Mutating a nanobody against the ribonuclease P protein component

A histidine flanked by acidic residues, on a loop of the ribonuclease P protein component, was the most distinctive feature of this nanobody's site. A second loop and the target's C-terminal helix lay nearby. The structures and outcomes described here were computed with a model, so they are plausible predictions that no experiment has checked.

Target sequence: MLPAAHRMRRSDQFGQTVRTGVRTGKSTMVVHMTLNPESHDVPLVGFVVSKAVGNAVTRNLVKRRLRALSRAQLPTFPTGSHVVVRALPQAARSDFGQLELDFAACLRRNQRLLHQ

Starting nanobody: EVQLVESGGGVVQPGRSLRLSCAASGFDVYWQTMHWVRQAPGKGLEWIGNIYVKGKTNYNPSLKSLVTISRDDSTNTLYLQMNSLRAEDTAIYYCARGGGYDPSSGRYKFKFDSWGKGTLVTVSS

Predicted starting complex, target first:
């Protein structure tokens, strides 16, 4: 499970990350990322899984899978980063392996964009 | 797997300089706030300083004039340059990743999520 210390909870954090962050989209998700390079705070991760993804059972499953992917990749998240993972409807119709590939690709591209 | 391996320790005479290395694997040091800490015999951990993601450094005020932290992103290596060494600088030196150091309290707010086994520096006359 994703540790509670890494969970993004405040709506202003979600908004700022989405509005000002770099972003990469794939078939199953869009990942937004901001970085405060002078922070020593742990990375925060938030998830957006709307009704467009499916019913409550489906949304909970997709969210659980995205939390697992985020936990596995936490060692690679930049210190001081805020990450918002937005599920697209295709996430409900894709297996875990496809979600993993899309997530890794989004993270790699966003880090490249933050590097400039 | 995240690993940090310190090296460059040894026995040195007082007044000399020494550069320690920390080889990282399993992540890019560029993307992490990295720290140096030390532990003298019989004492607790002392924070030396850190280097932030884009390279800004911050140091323990009591050590600021004696140390410099740098990194080489192409070799994924963190460095600690120490000058004018004294017997009191004898310690095991560790590099560490993540966590929080609170400069206002002088204490760690969060555990470091990774650190190495350390390298021993002995300063003897």
């Amino acid at each position: 499970m994703l540790p509670a210390a890494h969970r993004m909870r405040r709506s202003d954090q979600f908004g700022q990350t989405v509005r000002t962050g770099v972003r990469t989209g794939k078939s199953t998700m869009v990942v937004h990322m901001t970085l405060n390079p002078e922070s020593h705070d742990v990375p925060l991760v938030g998830f957006v899984v709307s009704k467009a993804v499916g019913n409550a059972v489906t949304r909970n499953l997709v969210k659980r899978r995205l939390r697992a992917l985020s936990r596995a990749q936490l060692p690679t998240f930049p210190t001081g980063s805020h990450v918002v993972v937005r599920a697209l409807p295709q996430a409900a119709r894709s297996d875990f392996g496809q979600l993993e590939l899309d997530f890794a690709a989004c993270l790699r591209r966003n880090q490249r964009l933050l590097h400039q | 797997e995240v690993q940090l391996v310190e090296s460059g320790g040894g026995v040195v005479q007082p007044g000399r300089s020494l550069r320690l290395s920390c080889a990282a694997s399993g992540f890019d040091v560029y993307w992490q706030t990295m720290h140096w800490v030390r532990q003298a015999p019989g004492k607790g951990l002392e924070w030396i300083g850190n280097i932030y993601v884009k390279g800004k450094t911050n140091y323990n005020p009591s050590l600021k004039s004696l140390v410099t932290i740098s990194r080489d992103d192409s070799t994924n290596t963190l460095y600690l340059q120490m000058n004018s060494l004294r017997a009191e600088d004898t310690a095991i030196y560790y590099c560490a990743r993540g966590g929080g150091y609170d400069p206002s309290s002088g204490r760690y707010k969060f555990k470091f999520d990774s650190w190495g086994k350390g390298t021993l520096v002995t300063v003897s006359s």

Numbering runs sequentially along each chain, without an antibody scheme. In the nanobody's first binding loop, CDR1, Trp31 lay against the target's Leu35, Pro78, Gln111, Leu114 and His115. CDR2 met the target's loop from Pro37 to that histidine, His40, while Arg97 of CDR3 reached the target's Pro75. Each mutant was made from the best design so far and compared with it.

W31Y+Y52F ranked far worse. The nanobody's Trp31 had spread its double ring over a largely hydrophobic patch, and Tyr52 had rested on the target's Glu38 and His40. The mutant could not be placed reliably. Tyrosine may have been too small to replace tryptophan, although the two mutations were not separated.

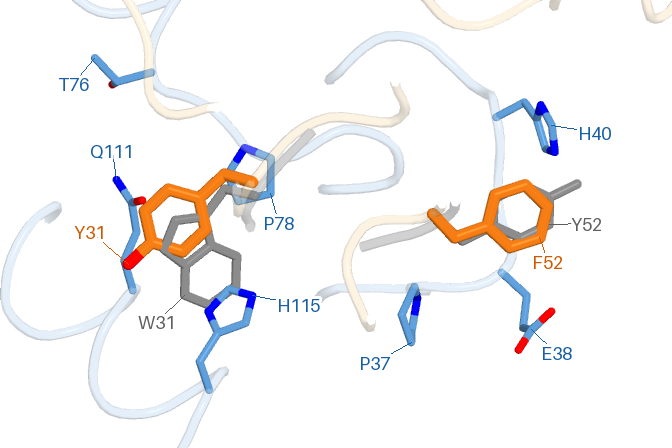
W31Y+Y52F near the target's Glu38, His40, Pro78 and His115, with old side chains gray, new ones orange and target residues blue. Only one of the repeated predictions is pictured each time, with dashes for its possible hydrogen bonds; only those that persist from model to model count as bonds in the text.

F27V+T33H was a poorer predicted binder. The nanobody's Phe27 had only grazed the target's Pro75, whereas Thr33 had hydrogen-bonded to the target's Ser39 backbone and sat against Thr79. The new contacts were uncertain, but a histidine ring may have been awkward to fit between those two loops.

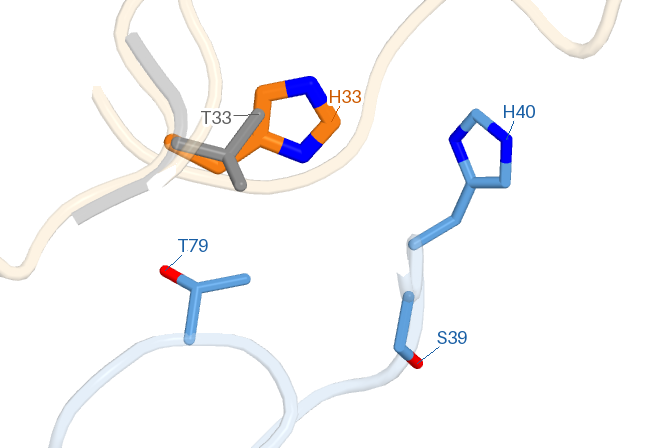
T33H beside the target's Ser39, His40 and Thr79.

T33Y+K54I brought a large predicted loss. It put a still bigger ring at position 33 and removed Lys54, which had lain along the target's Pro37 and hydrogen-bonded to the backbone of Leu114. An isoleucine side chain cannot make that bond. With no dependable structure, crowding and the missing bond both remained possible causes.

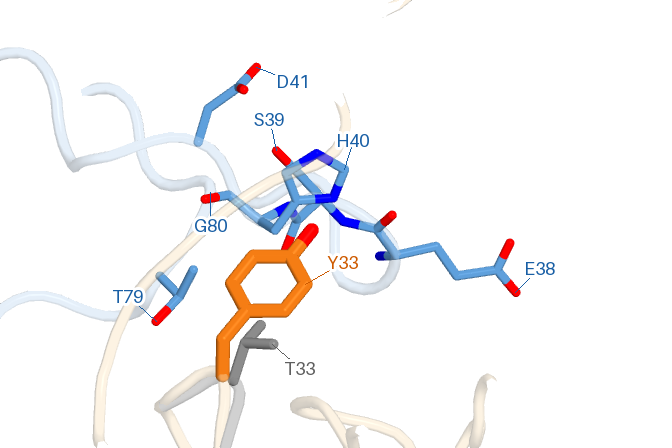
T33Y, overlaid on the earlier design's pose, near the target's Ser39, His40 and Thr79.

T33N+D102S ranked better and became the best design so far. Asn33 traded threonine's bond to the target's Ser39 for one to His40, while keeping its packing and backbone bond with Thr79. The nanobody's Val53 lost a backbone bond to the target's Pro37. Position 102 had no lasting contact before or after, so the compact, polar asparagine seemed the likelier contributor, though it was not tested alone.

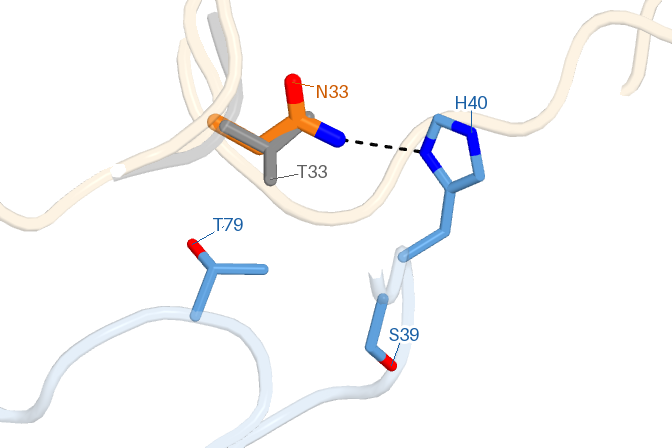
T33N with the target's Ser39, His40 and Thr79.

Y52F+K54D was a much poorer predicted binder. Tyr52 had by now gained a hydrogen bond to the target's His40, and phenylalanine lacks its hydroxyl. Aspartate at 54 replaced a long hydrogen-bond donor with a short acid, probably a poor partner for the backbone of the target's Leu114. No trustworthy arrangement emerged to confirm this.

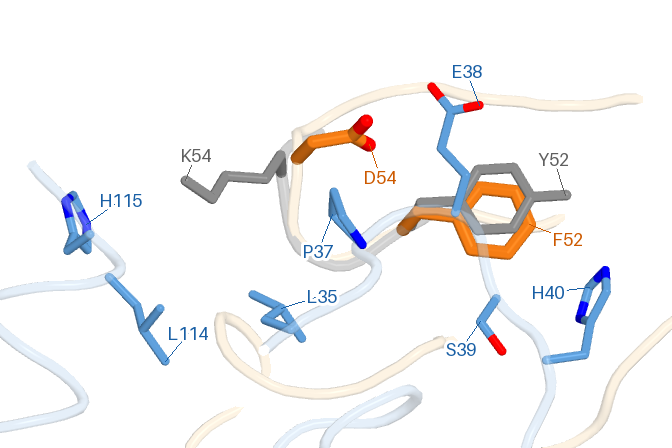
Y52F+K54D, overlaid on the earlier pose, near the target's Pro37, His40 and Leu114.

K56Y+G100N was predicted to diminish binding sharply. Lys56 had formed a salt bridge with the target's Glu38, which neutral tyrosine cannot do, and Gly100 had brushed the target's His40. The mutant's placement was unclear, so either the lost charge or the added side chain could have been responsible.

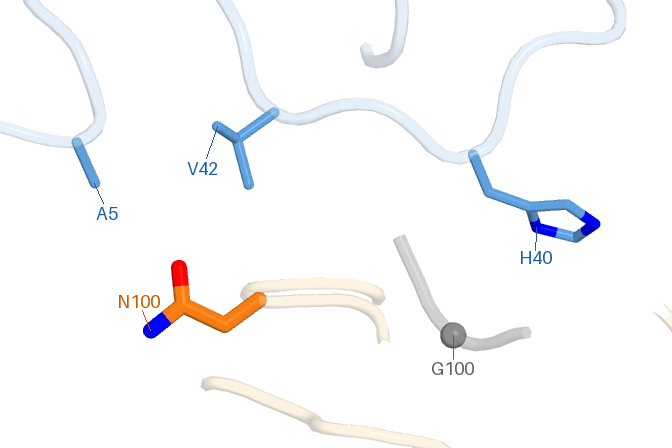
G100N, overlaid on the earlier pose, near the target's Ala5, His40 and Val42.

V53S+G100D ranked much worse. Valine had offered a nonpolar surface to the ring of the target's Pro37, a role poorly suited to serine. Aspartate at 100 may also have brought negative charge too near the target's Asp41. Both ideas rested on the earlier structure, as the new one was unreliable.

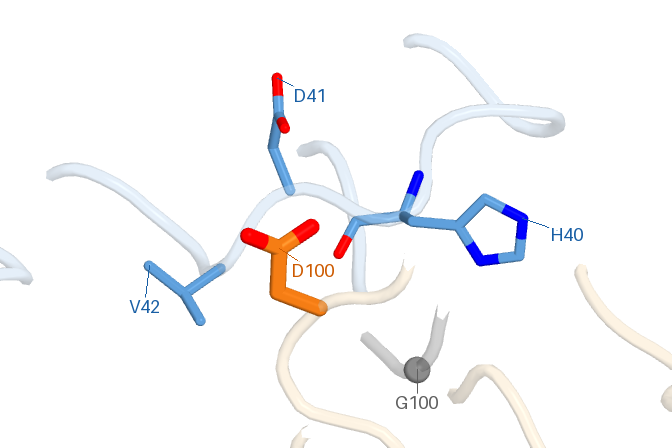
G100D, overlaid on the earlier pose, near the target's His40, Asp41 and Val42.

With K56Y+R97M, the predicted loss was large. The lysine that paired with the target's Glu38 was gone again, and methionine could not reproduce Arg97's hydrogen bond to the backbone of the target's Pro75. The model did not settle on a complex, and each mutation's share was unknown.

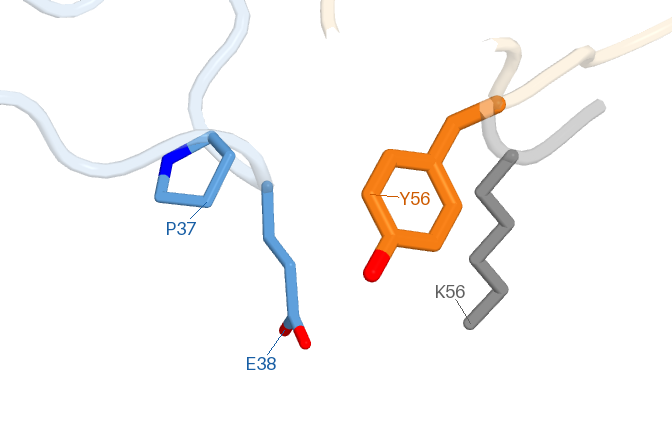
K56Y beside the target's Pro37 and Glu38.

K56P+R97M+Y101I ranked far worse. It removed the same two positive side chains, along with a ring that had lightly touched the target's His40. Proline might also have bent CDR2, but the geometry was too uncertain to tell.

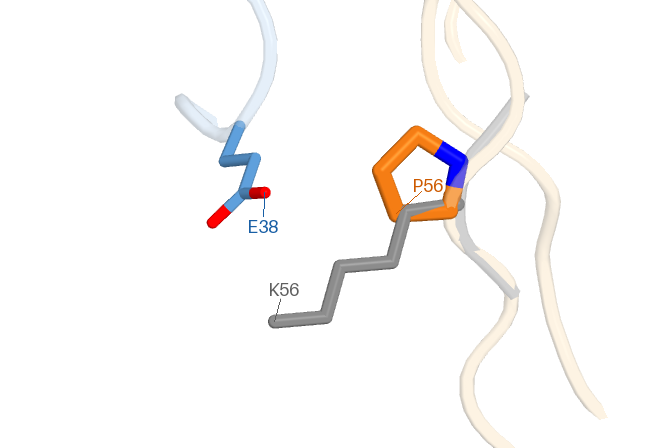
K56P, overlaid on the earlier pose, beside the target's Glu38.

Y30P+Q32L made a far poorer predicted binder. Tyr30 had leaned on the target's His115, and Gln32 had hydrogen-bonded to the target's Thr79 and the backbone of Pro75 and Phe77. Exposed backbone favors polar partners, so leucine probably left those groups unsatisfied, while proline may have strained CDR1. The new contacts could not be established.

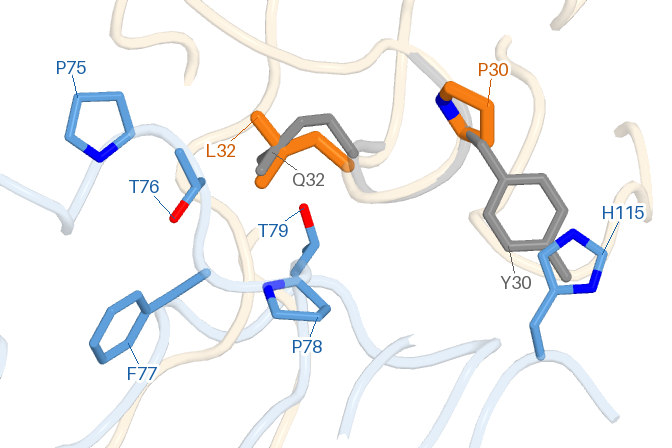
Y30P+Q32L, overlaid on the earlier pose, near the target's Pro75, Phe77, Thr79 and His115.

Y101F+K109N+D113Q gave a predicted gain, and all three mutations were carried forward. Phe101 settled against the target's His40, which tyrosine had only skimmed, and Gln113 reached the target's Val42, where aspartate had made no steady contact. A less polar ring and an uncharged amide may have suited these surfaces better. Position 109 stayed out of the interface. Elsewhere, the nanobody's Val53 regained its backbone bond and Arg97 lost its hydrogen bond.

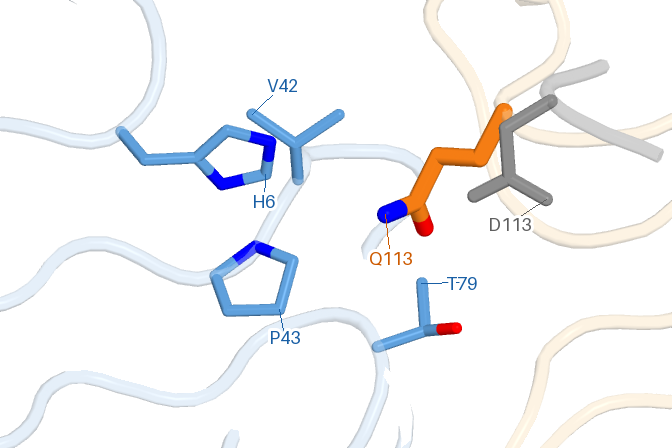
D113Q among the target's His6, Val42, Pro43 and Thr79.

N50S+F101Y ranked worse. The restored tyrosine again made only glancing contact with the target's His40, and Ser50 lost asparagine's faint touch on that residue. The nanobody's Gln32 also lost its bond to the target's Thr79, and Tyr52 lost some packing. This supported a preference for phenylalanine at 101, although N50S clouded the comparison.

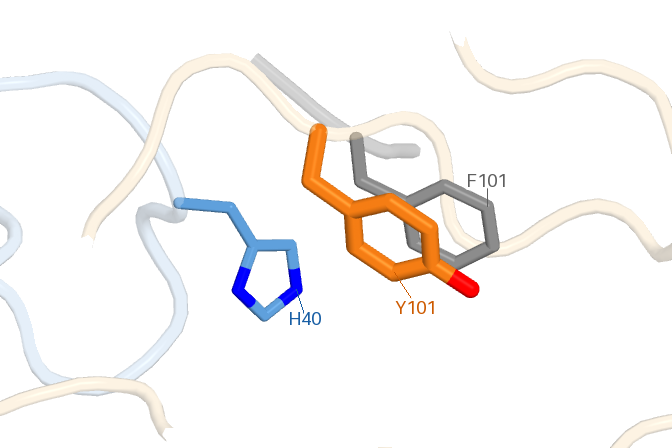
F101Y next to the target's His40.

V53Y+K56N was predicted to diminish binding. Tyr53 lost valine's backbone bond to the target's Pro37, but kept the packing there, reached Leu35 and bonded to the Leu114 backbone. Asn56 let go of the target's Glu38, and the nanobody's Tyr52 shifted from the target's Glu38 and His40 to Thr79. The new contacts apparently did not make up for the lost salt bridge and the retreat from that loop.

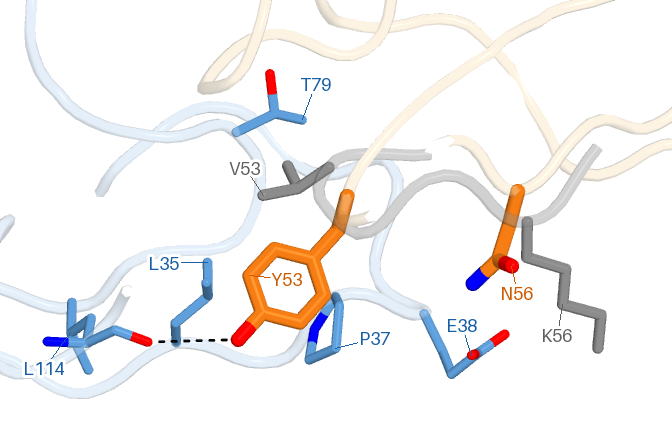
V53Y+K56N with the target's Leu35, Pro37, Glu38, Thr79 and Leu114.

Y30T+Y52N produced a large predicted loss. Thr30 no longer reached the target's His115. Asn52 hydrogen-bonded to the backbone of the target's Pro37 but gave up tyrosine's broad packing and its bond to His40. The nanobody's Trp31, Val53 and Lys56 lost contacts too, suggesting that one or both rings had helped seat their neighbors.

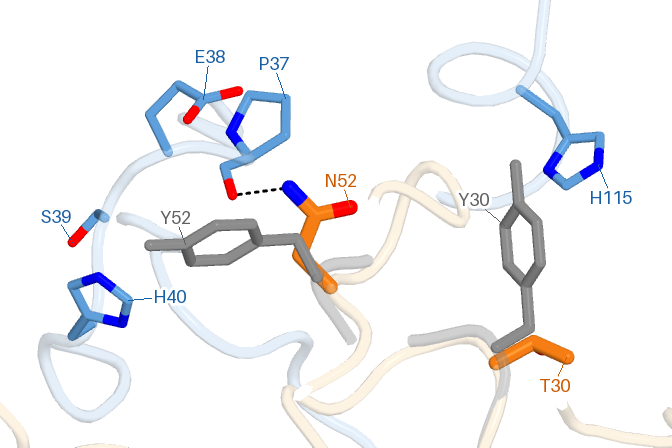
Y30T+Y52N near the target's Pro37, Glu38, His40 and His115.

Y52F+T57I was predicted to boost binding and became the best design so far. Phe52 stayed against the target's Glu38 and His40, without tyrosine's hydrogen bond or its contact with Pro37. Position 57 had no steady contact in either form, and the nanobody's Val53 lost its backbone bond again. These contacts did not explain the gain. The result did suggest that the earlier losses involving Y52F owed more to W31Y and K54D, though the surrounding sequence had changed.

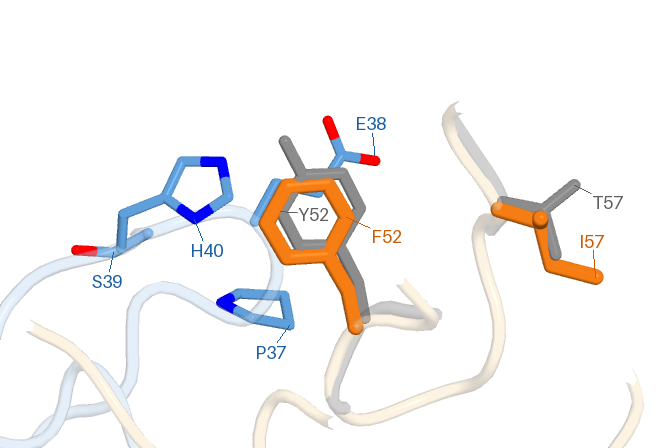
Y52F+T57I with the target's Pro37, Glu38, Ser39 and His40.

K56Y+G99T ranked far worse. Gly99 had sat close to the target's His40, Asp41, Val42 and Thr79, perhaps leaving no room for a branched side chain, and the mutant had no credible placement. Every mutant that removed Lys56 ranked below its parent, but none changed that residue alone.

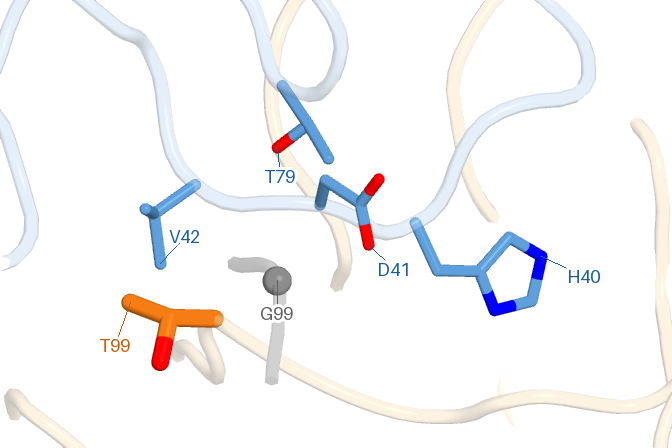
G99T among the target's His40, Asp41, Val42 and Thr79.

The best design overall carried T33N+Y52F+T57I+Y101F+D102S+K109N+D113Q and was a far better predicted binder than the starting nanobody.

Final sequence: EVQLVESGGGVVQPGRSLRLSCAASGFDVYWQNMHWVRQAPGKGLEWIGNIFVKGKINYNPSLKSLVTISRDDSTNTLYLQMNSLRAEDTAIYYCARGGGFSPSSGRYNFKFQSWGKGTLVTVSS

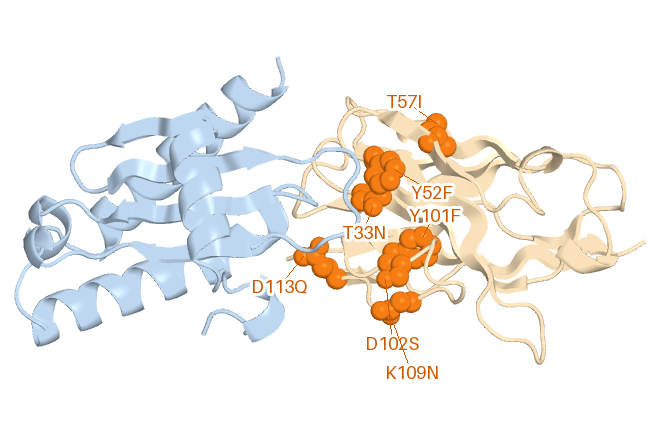
The final complex, with the target pale blue, the nanobody pale orange and side chains that differ from the start as orange spheres.

The predictions favored a binder that surrounded the target's His40, with a small polar Asn33 to hydrogen-bond to it, Phe52, Phe101 and Pro103 against it, and a backbone bond from Gly100. In CDR1, they favored a broad Trp31 on the hydrophobic patch, an aromatic Tyr30 on the target's His115, and a polar Gln32 for the target's loop from Pro75 to Thr79. In CDR2, they favored nonpolar Val53 on the target's Pro37, with Lys54 and Lys56 reaching the target's Leu114 backbone and Glu38, respectively. A neutral Gln113 added contact with the target's Val42.

The predictions argued against rings at binder position 33, side chains in place of Gly99 or Gly100, smaller residues at 30 and 31, loss of the ring at 52, and removal of either CDR2 lysine. Because mutations always came in groups, each of these preferences remained an inference.